Biochemist: A tryptophan near the end of the target's chain catches my eye. The target is RsfS, a ribosomal silencing factor from Burkholderiales, and the binder is a nanobody.

Target sequence: MSRKPNTLDLAKLEAIIIDALDDMKAQDITVLNTESLTDEFDRVIIASATSNRQTRGAANNVHEKVKENGGDVLSTEGEDTGEWVLVDCGDIVVHIMQAQIRAYYNLEELWDPSR

Starting nanobody: QVQLQESGGGLVQAGGSLRLSCAASGRNVGRIALGWFRQAPGKEREFVAAVRGIDGNTYNADSVKGRFTISRDNAKNTVSLQMNSLKPEDTAVYYCAAALFPIVTPSFFSYWGQGTQVTVSS

Structural biologist: That is the target's W111, on a helix. Numbering runs sequentially along each chain, without an antibody scheme. Every structure and outcome here is computed rather than measured. The starting nanobody, our current lead, has no reliably predicted placement on the target.

Biochemist: What does Y111L in the nanobody's CDR3 do?

Structural biologist: The predicted effect is neutral, so the current lead stays. An aromatic ring gives way to a branched hydrocarbon, but neither version docks convincingly enough to assign contacts.

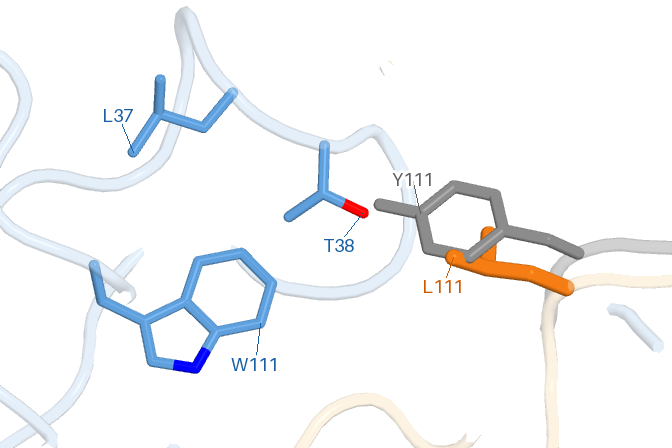
Y111L near target L37, T38 and W111, with the old side chain gray, the new one orange and target residues blue. These views use one predicted model apiece and draw its polar contacts as dashes; the discussion ignores those that don't recur across predictions.

Biochemist: How about D55N in CDR2, with F101S and S107T in CDR3?

Structural biologist: The calculation disfavors this variant. It removes a negative charge and a large hydrophobic ring while adding a methyl group. With the placement still uncertain, I cannot tell which matters.

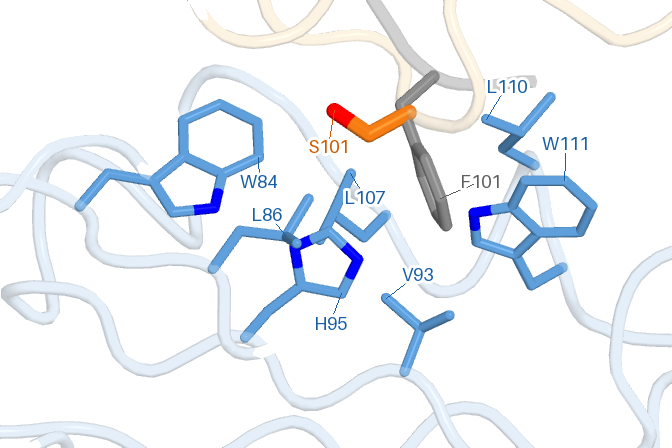
F101S beside target W84, L86, V93, H95 and W111.

Biochemist: And G30S and L34M in CDR1, plus R52N in CDR2?

Structural biologist: Their predicted effect is negative. Losing glycine can restrict a loop, and losing arginine removes a positive charge, but there are no trustworthy contacts to test either idea.

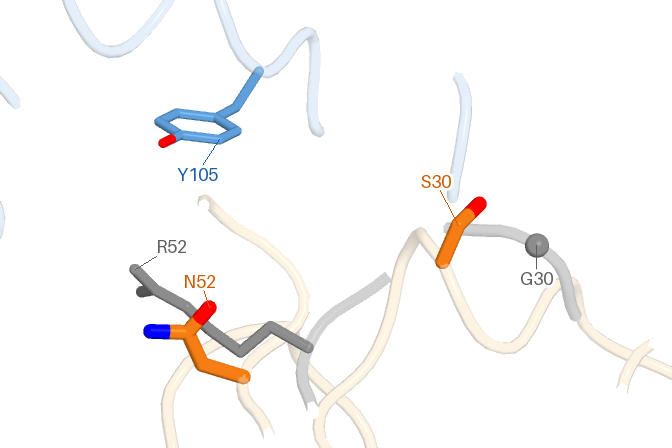
R52N and G30S, shown with target Y105.

Biochemist: What about F101L alone?

Structural biologist: It is disfavored by the calculation. Leucine remains hydrophobic but lacks phenylalanine's broad, flat face. The binding geometry remains unresolved.

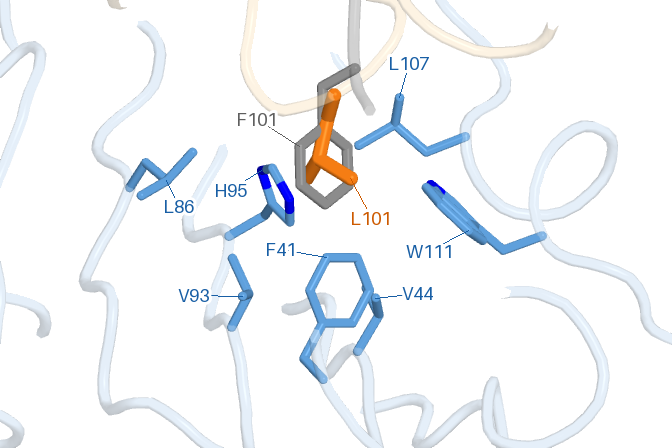
F101L among target F41, V44, V93, H95 and W111.

Biochemist: And F101I?

Structural biologist: The predicted effect is negative here too. Neither aliphatic replacement matches phenylalanine, so I suspect its size or ring matters, though the docking is too uncertain to show how.

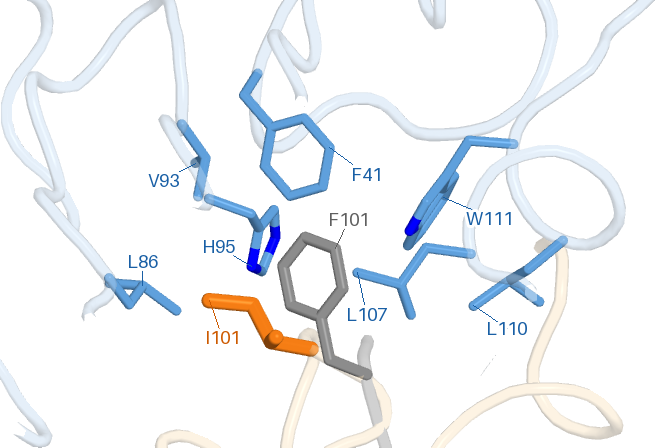
F101I among target F41, L86, V93, H95 and W111.

Biochemist: What happens with I32L in CDR1 and L100G in CDR3?

Structural biologist: The calculation disfavors the pair. One edit moves a branch point, while the other removes a side chain and loosens the backbone. No dependable complex emerges to separate their effects.

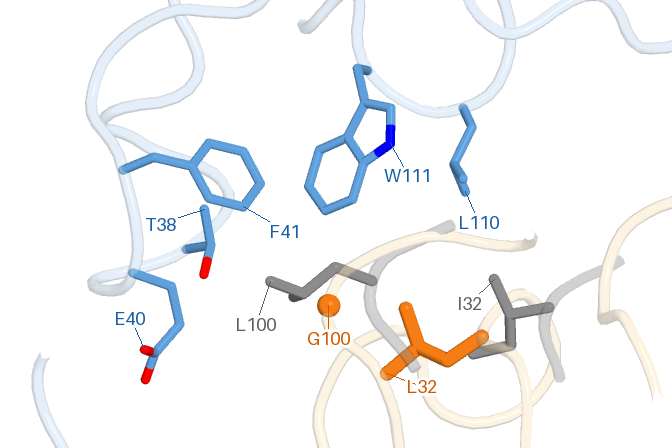
L100G and I32L, with target E40, F41, L110 and W111.

Biochemist: How does P102L in CDR3 fare?

Structural biologist: Its predicted effect is negative. Proline constrains the backbone and may help shape this loop, but that is an inference without a settled interface.

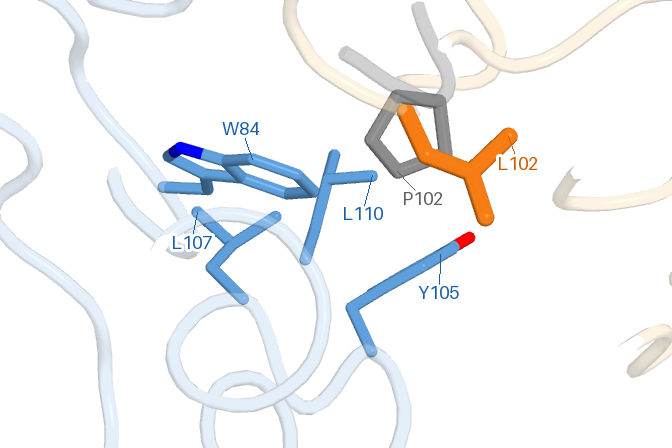
P102L near target W84, Y105, L107 and L110.

Biochemist: Suppose R52N comes with F101W and F108L, both in CDR3?

Structural biologist: The calculation finds little difference, and the current lead stands. One aromatic side chain grows while another loses its ring. Opposing effects could cancel, and the placement remains doubtful.

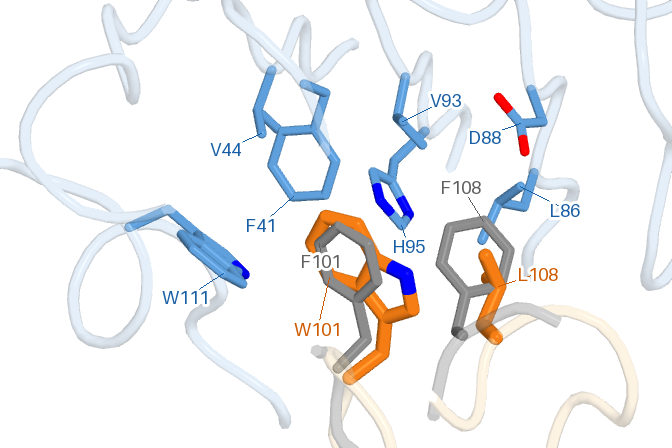
F101W and F108L, with target F41, L86, D88, V93 and W111.

Biochemist: What about R31I in CDR1 with I103L in CDR3?

Structural biologist: This variant is disfavored. Exchanging a charged arginine for isoleucine is the bigger chemical change, but without reliable contacts I cannot blame either edit.

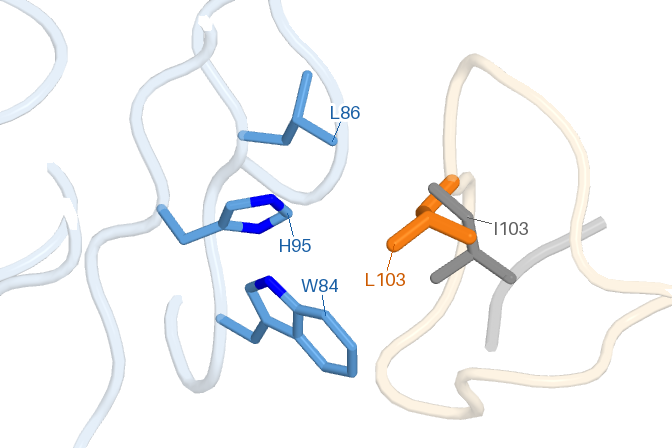
I103L beside target W84, L86 and H95.

Biochemist: And S107R in CDR3?

Structural biologist: The predicted effect is strongly positive, and this becomes the current lead. With serine there was no credible docking. Now the nanobody's R107 lies against target D88, forms a salt bridge with it, and hydrogen-bonds to the backbone of target E40 and G90. Arginine's reach and positive charge plausibly anchor the loop at this acidic spot.

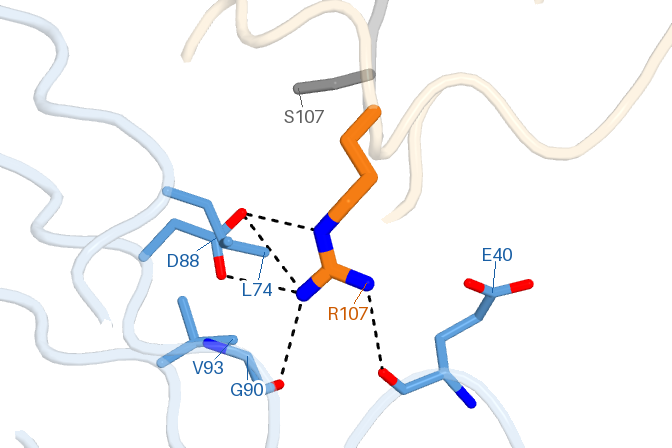
S107R with target E40, L74, D88, G90 and V93.

Biochemist: On that background, what does I32L do alone?

Structural biologist: Its predicted effect is neutral, so it is not kept. Isoleucine has no consistent target contact, whereas leucine rests against target L110. That hydrophobic contact apparently adds little.

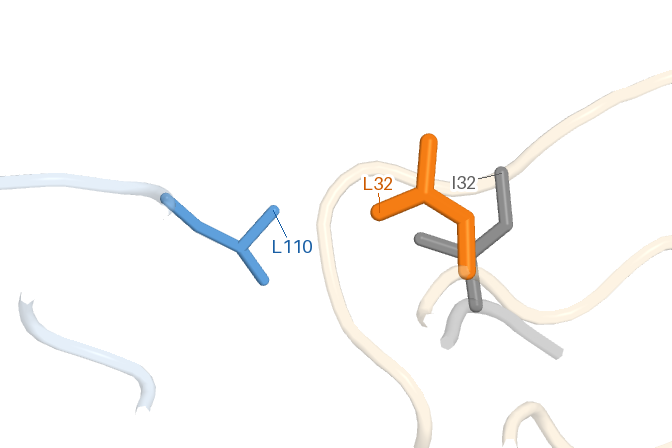
I32L beside target L110.

Biochemist: How about R52F and D55R in CDR2?

Structural biologist: The calculation disfavors them. The nanobody's R52 and D55 each hydrogen-bond to target Y105, and neither replacement holds a stable contact with the target. Losing both bonds without compensation may explain the result.

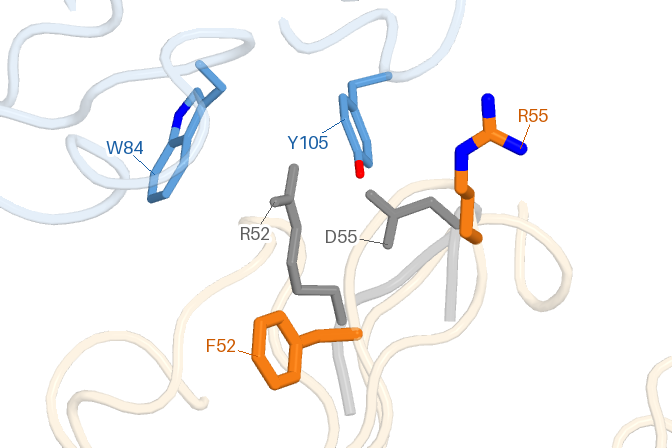
D55R and R52F near target W84 and Y105.

Biochemist: What about I54L in CDR2 with T105V in CDR3?

Structural biologist: The pair is favored and gives us a new current lead. Either residue at nanobody position 54 sits against target Y104 and Y105. At nanobody position 105, threonine only grazes target E77 and L86, while valine settles against E77. Elsewhere, nanobody F37 picks up target M1, and two hydrogen bonds disappear: nanobody R52 to target Y105, and nanobody R107 to the target's E40 backbone. Better nonpolar fit may outweigh those losses.

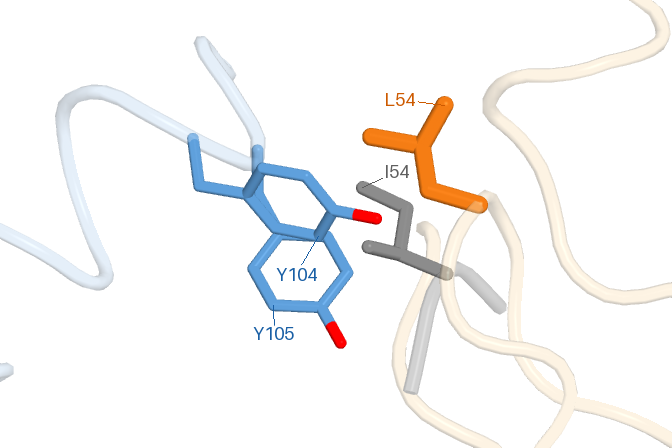
I54L against target Y104 and Y105.

Biochemist: And I32L together with P106E and S110N in CDR3?

Structural biologist: The predicted effect is positive, and all three enter the current lead. Nanobody I32 already touches target L110 in this background, and leucine does the same. Nanobody P106 only brushes target M1, and glutamate finds no lasting partner. Nanobody S110 scarcely reaches target E40, whereas the longer asparagine hydrogen-bonds to it. Nanobody N28 also gains a hydrogen bond to the target's E109 backbone, while F37 loses its contact. The new bonds may help, but no single edit can take the credit.

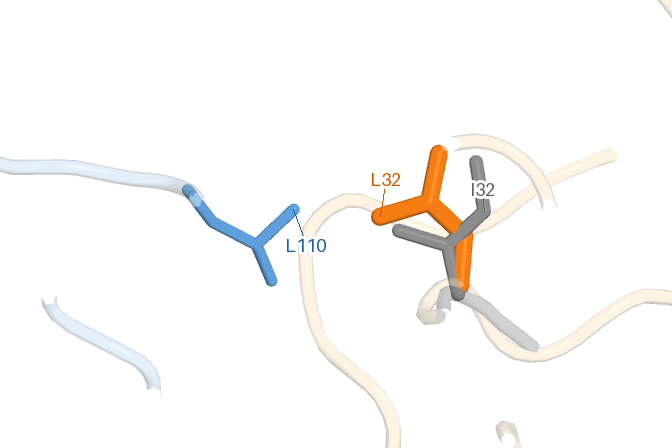
I32L next to target L110.

Biochemist: What do V105M, F108Y and N110T do together in CDR3?

Structural biologist: They are strongly disfavored by the calculation. Methionine retains valine's contact with target E77 and adds L86. Tyrosine keeps phenylalanine's packing against target F41, L86 and V93, but meets D88 through a hydrogen bond instead of packing. Threonine touches target E40 without asparagine's hydrogen bond. That lost bond, or crowding from the larger side chains, could contribute, though the contacts hardly explain so large a drop.

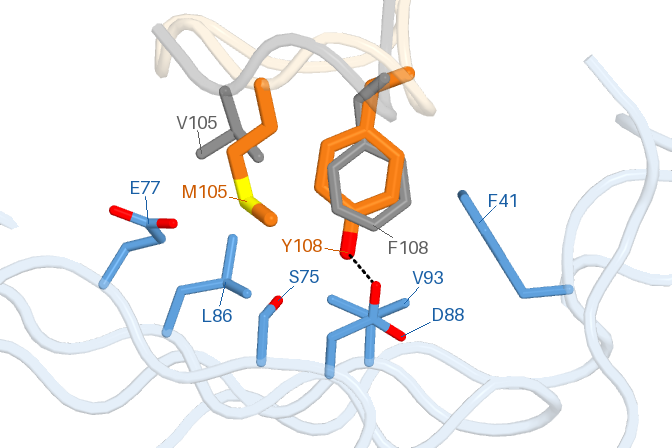
F108Y and V105M, with target F41, E77, L86, D88 and V93.

Biochemist: What if L54I restores the original CDR2 residue?

Structural biologist: The predicted effect is negative, so leucine stays. Both isomers lie against target Y104 and Y105, but the hydrogen bond from nanobody N28 to the target's E109 backbone disappears. This variant isolates a preference for leucine, perhaps because branching farther from the backbone seats the loops better.

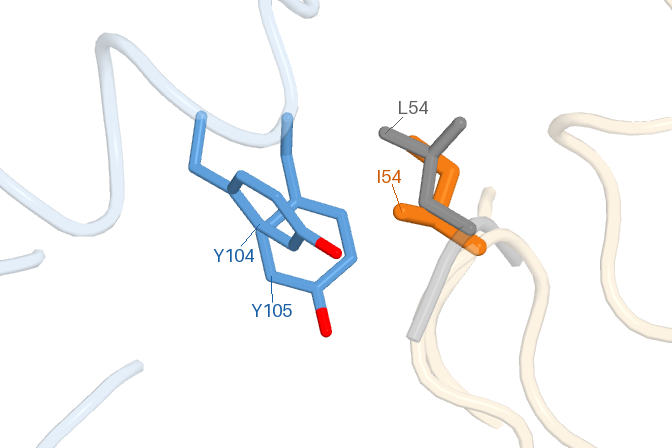
L54I against target Y104 and Y105.

Biochemist: How about N28T in CDR1 with L100I in CDR3?

Structural biologist: The calculation disfavors this pair by a wide margin. Threonine keeps asparagine's contact with target L110 but loses the hydrogen bond to the E109 backbone. Isoleucine keeps leucine's packing against target F41 and W111, and its backbone hydrogen bond to W111, but loses E40. Nanobody R31 trades a hydrogen bond to the target's Y105 backbone for a salt bridge with E109, and the backbone of nanobody G53 bonds to target Y105. Both replacements branch close to the backbone, which might disturb the loops more than those new contacts can offset.

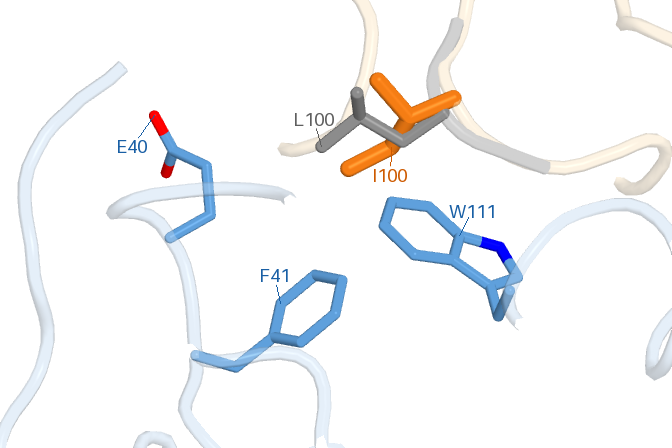
L100I beside target E40, F41 and W111.

Biochemist: And R52W in CDR2 with I103L in CDR3?

Structural biologist: The predicted effect is positive, and both are kept. Nanobody R52 by now only skims target W84 and Y105, while tryptophan packs against both. At nanobody position 103, leucine retains isoleucine's contact with target W84 and adds L86. Fuller coverage of this aromatic patch is a plausible explanation. Phenylalanine at 52 made no stable contact earlier, so a ring alone is no guarantee, although its background and accompanying edit differed.

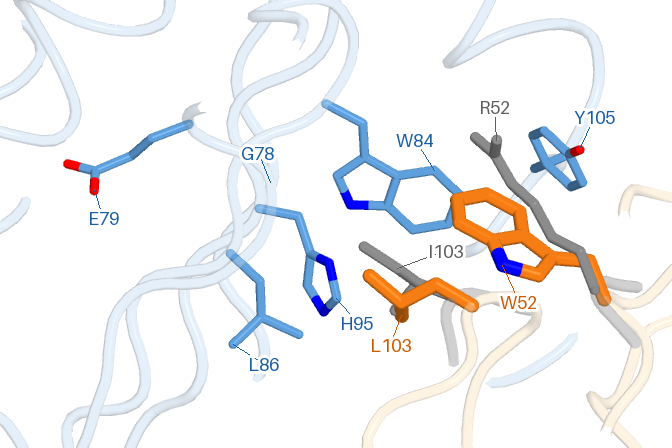
I103L and R52W, with target W84, L86, H95 and Y105.

Biochemist: Which design comes out best overall?

Structural biologist: That last variant, which is strongly favored over the start and has a confidently predicted interface. It carries I32L, R52W, I54L, I103L, T105V, P106E, S107R and S110N.

Final nanobody: QVQLQESGGGLVQAGGSLRLSCAASGRNVGRLALGWFRQAPGKEREFVAAVWGLDGNTYNADSVKGRFTISRDNAKNTVSLQMNSLKPEDTAVYYCAAALFPLVVERFFNYWGQGTQVTVSS

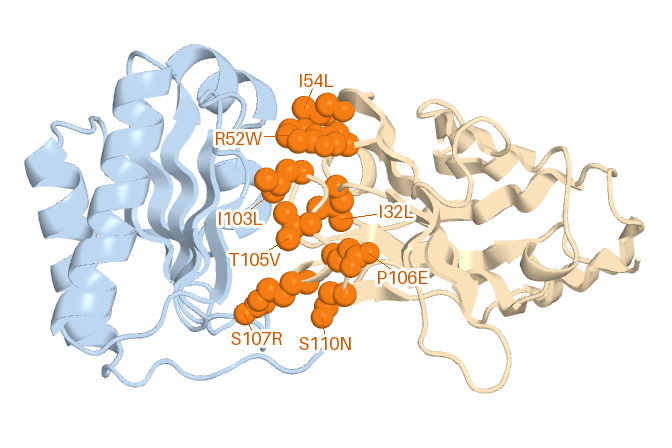
The whole final complex, with the target pale blue, the nanobody pale orange and side chains that differ from the start as orange spheres.

Biochemist: So what does this target want from a binder?

Structural biologist: The predictions favor a hydrophobic CDR3 with polar anchors around it. Nanobody L100 and F101 cover target F41 and W111, with F101 also reaching V44, V93 and H95. Nanobody P102 nestles among target W84, Y105, L107 and L110, and nanobody F108 covers target F41, L86 and V93. Around target W84, L86, Y104 and Y105, the favored arrangement is a large aromatic at nanobody position 52 and leucines at 54 and 103.

The clearest single gain is arginine at nanobody position 107, facing target D88. The favored design also has asparagines at 28 and 110, hydrogen-bonding to the target's E109 backbone and to E40 respectively, while nanobody R27 and R31 bond to the backbone of target R115 and Y105.

Among nanobody edits, the predictions argue against leucine or isoleucine at 101 and leucine at 102, though those comparisons precede reliable docking, and against isoleucine at 54. They also discourage the combinations that replace either asparagine with threonine while reshaping CDR3's hydrophobic side chains. Extra contacts alone are not enough here, and even leucine and isoleucine are not always interchangeable.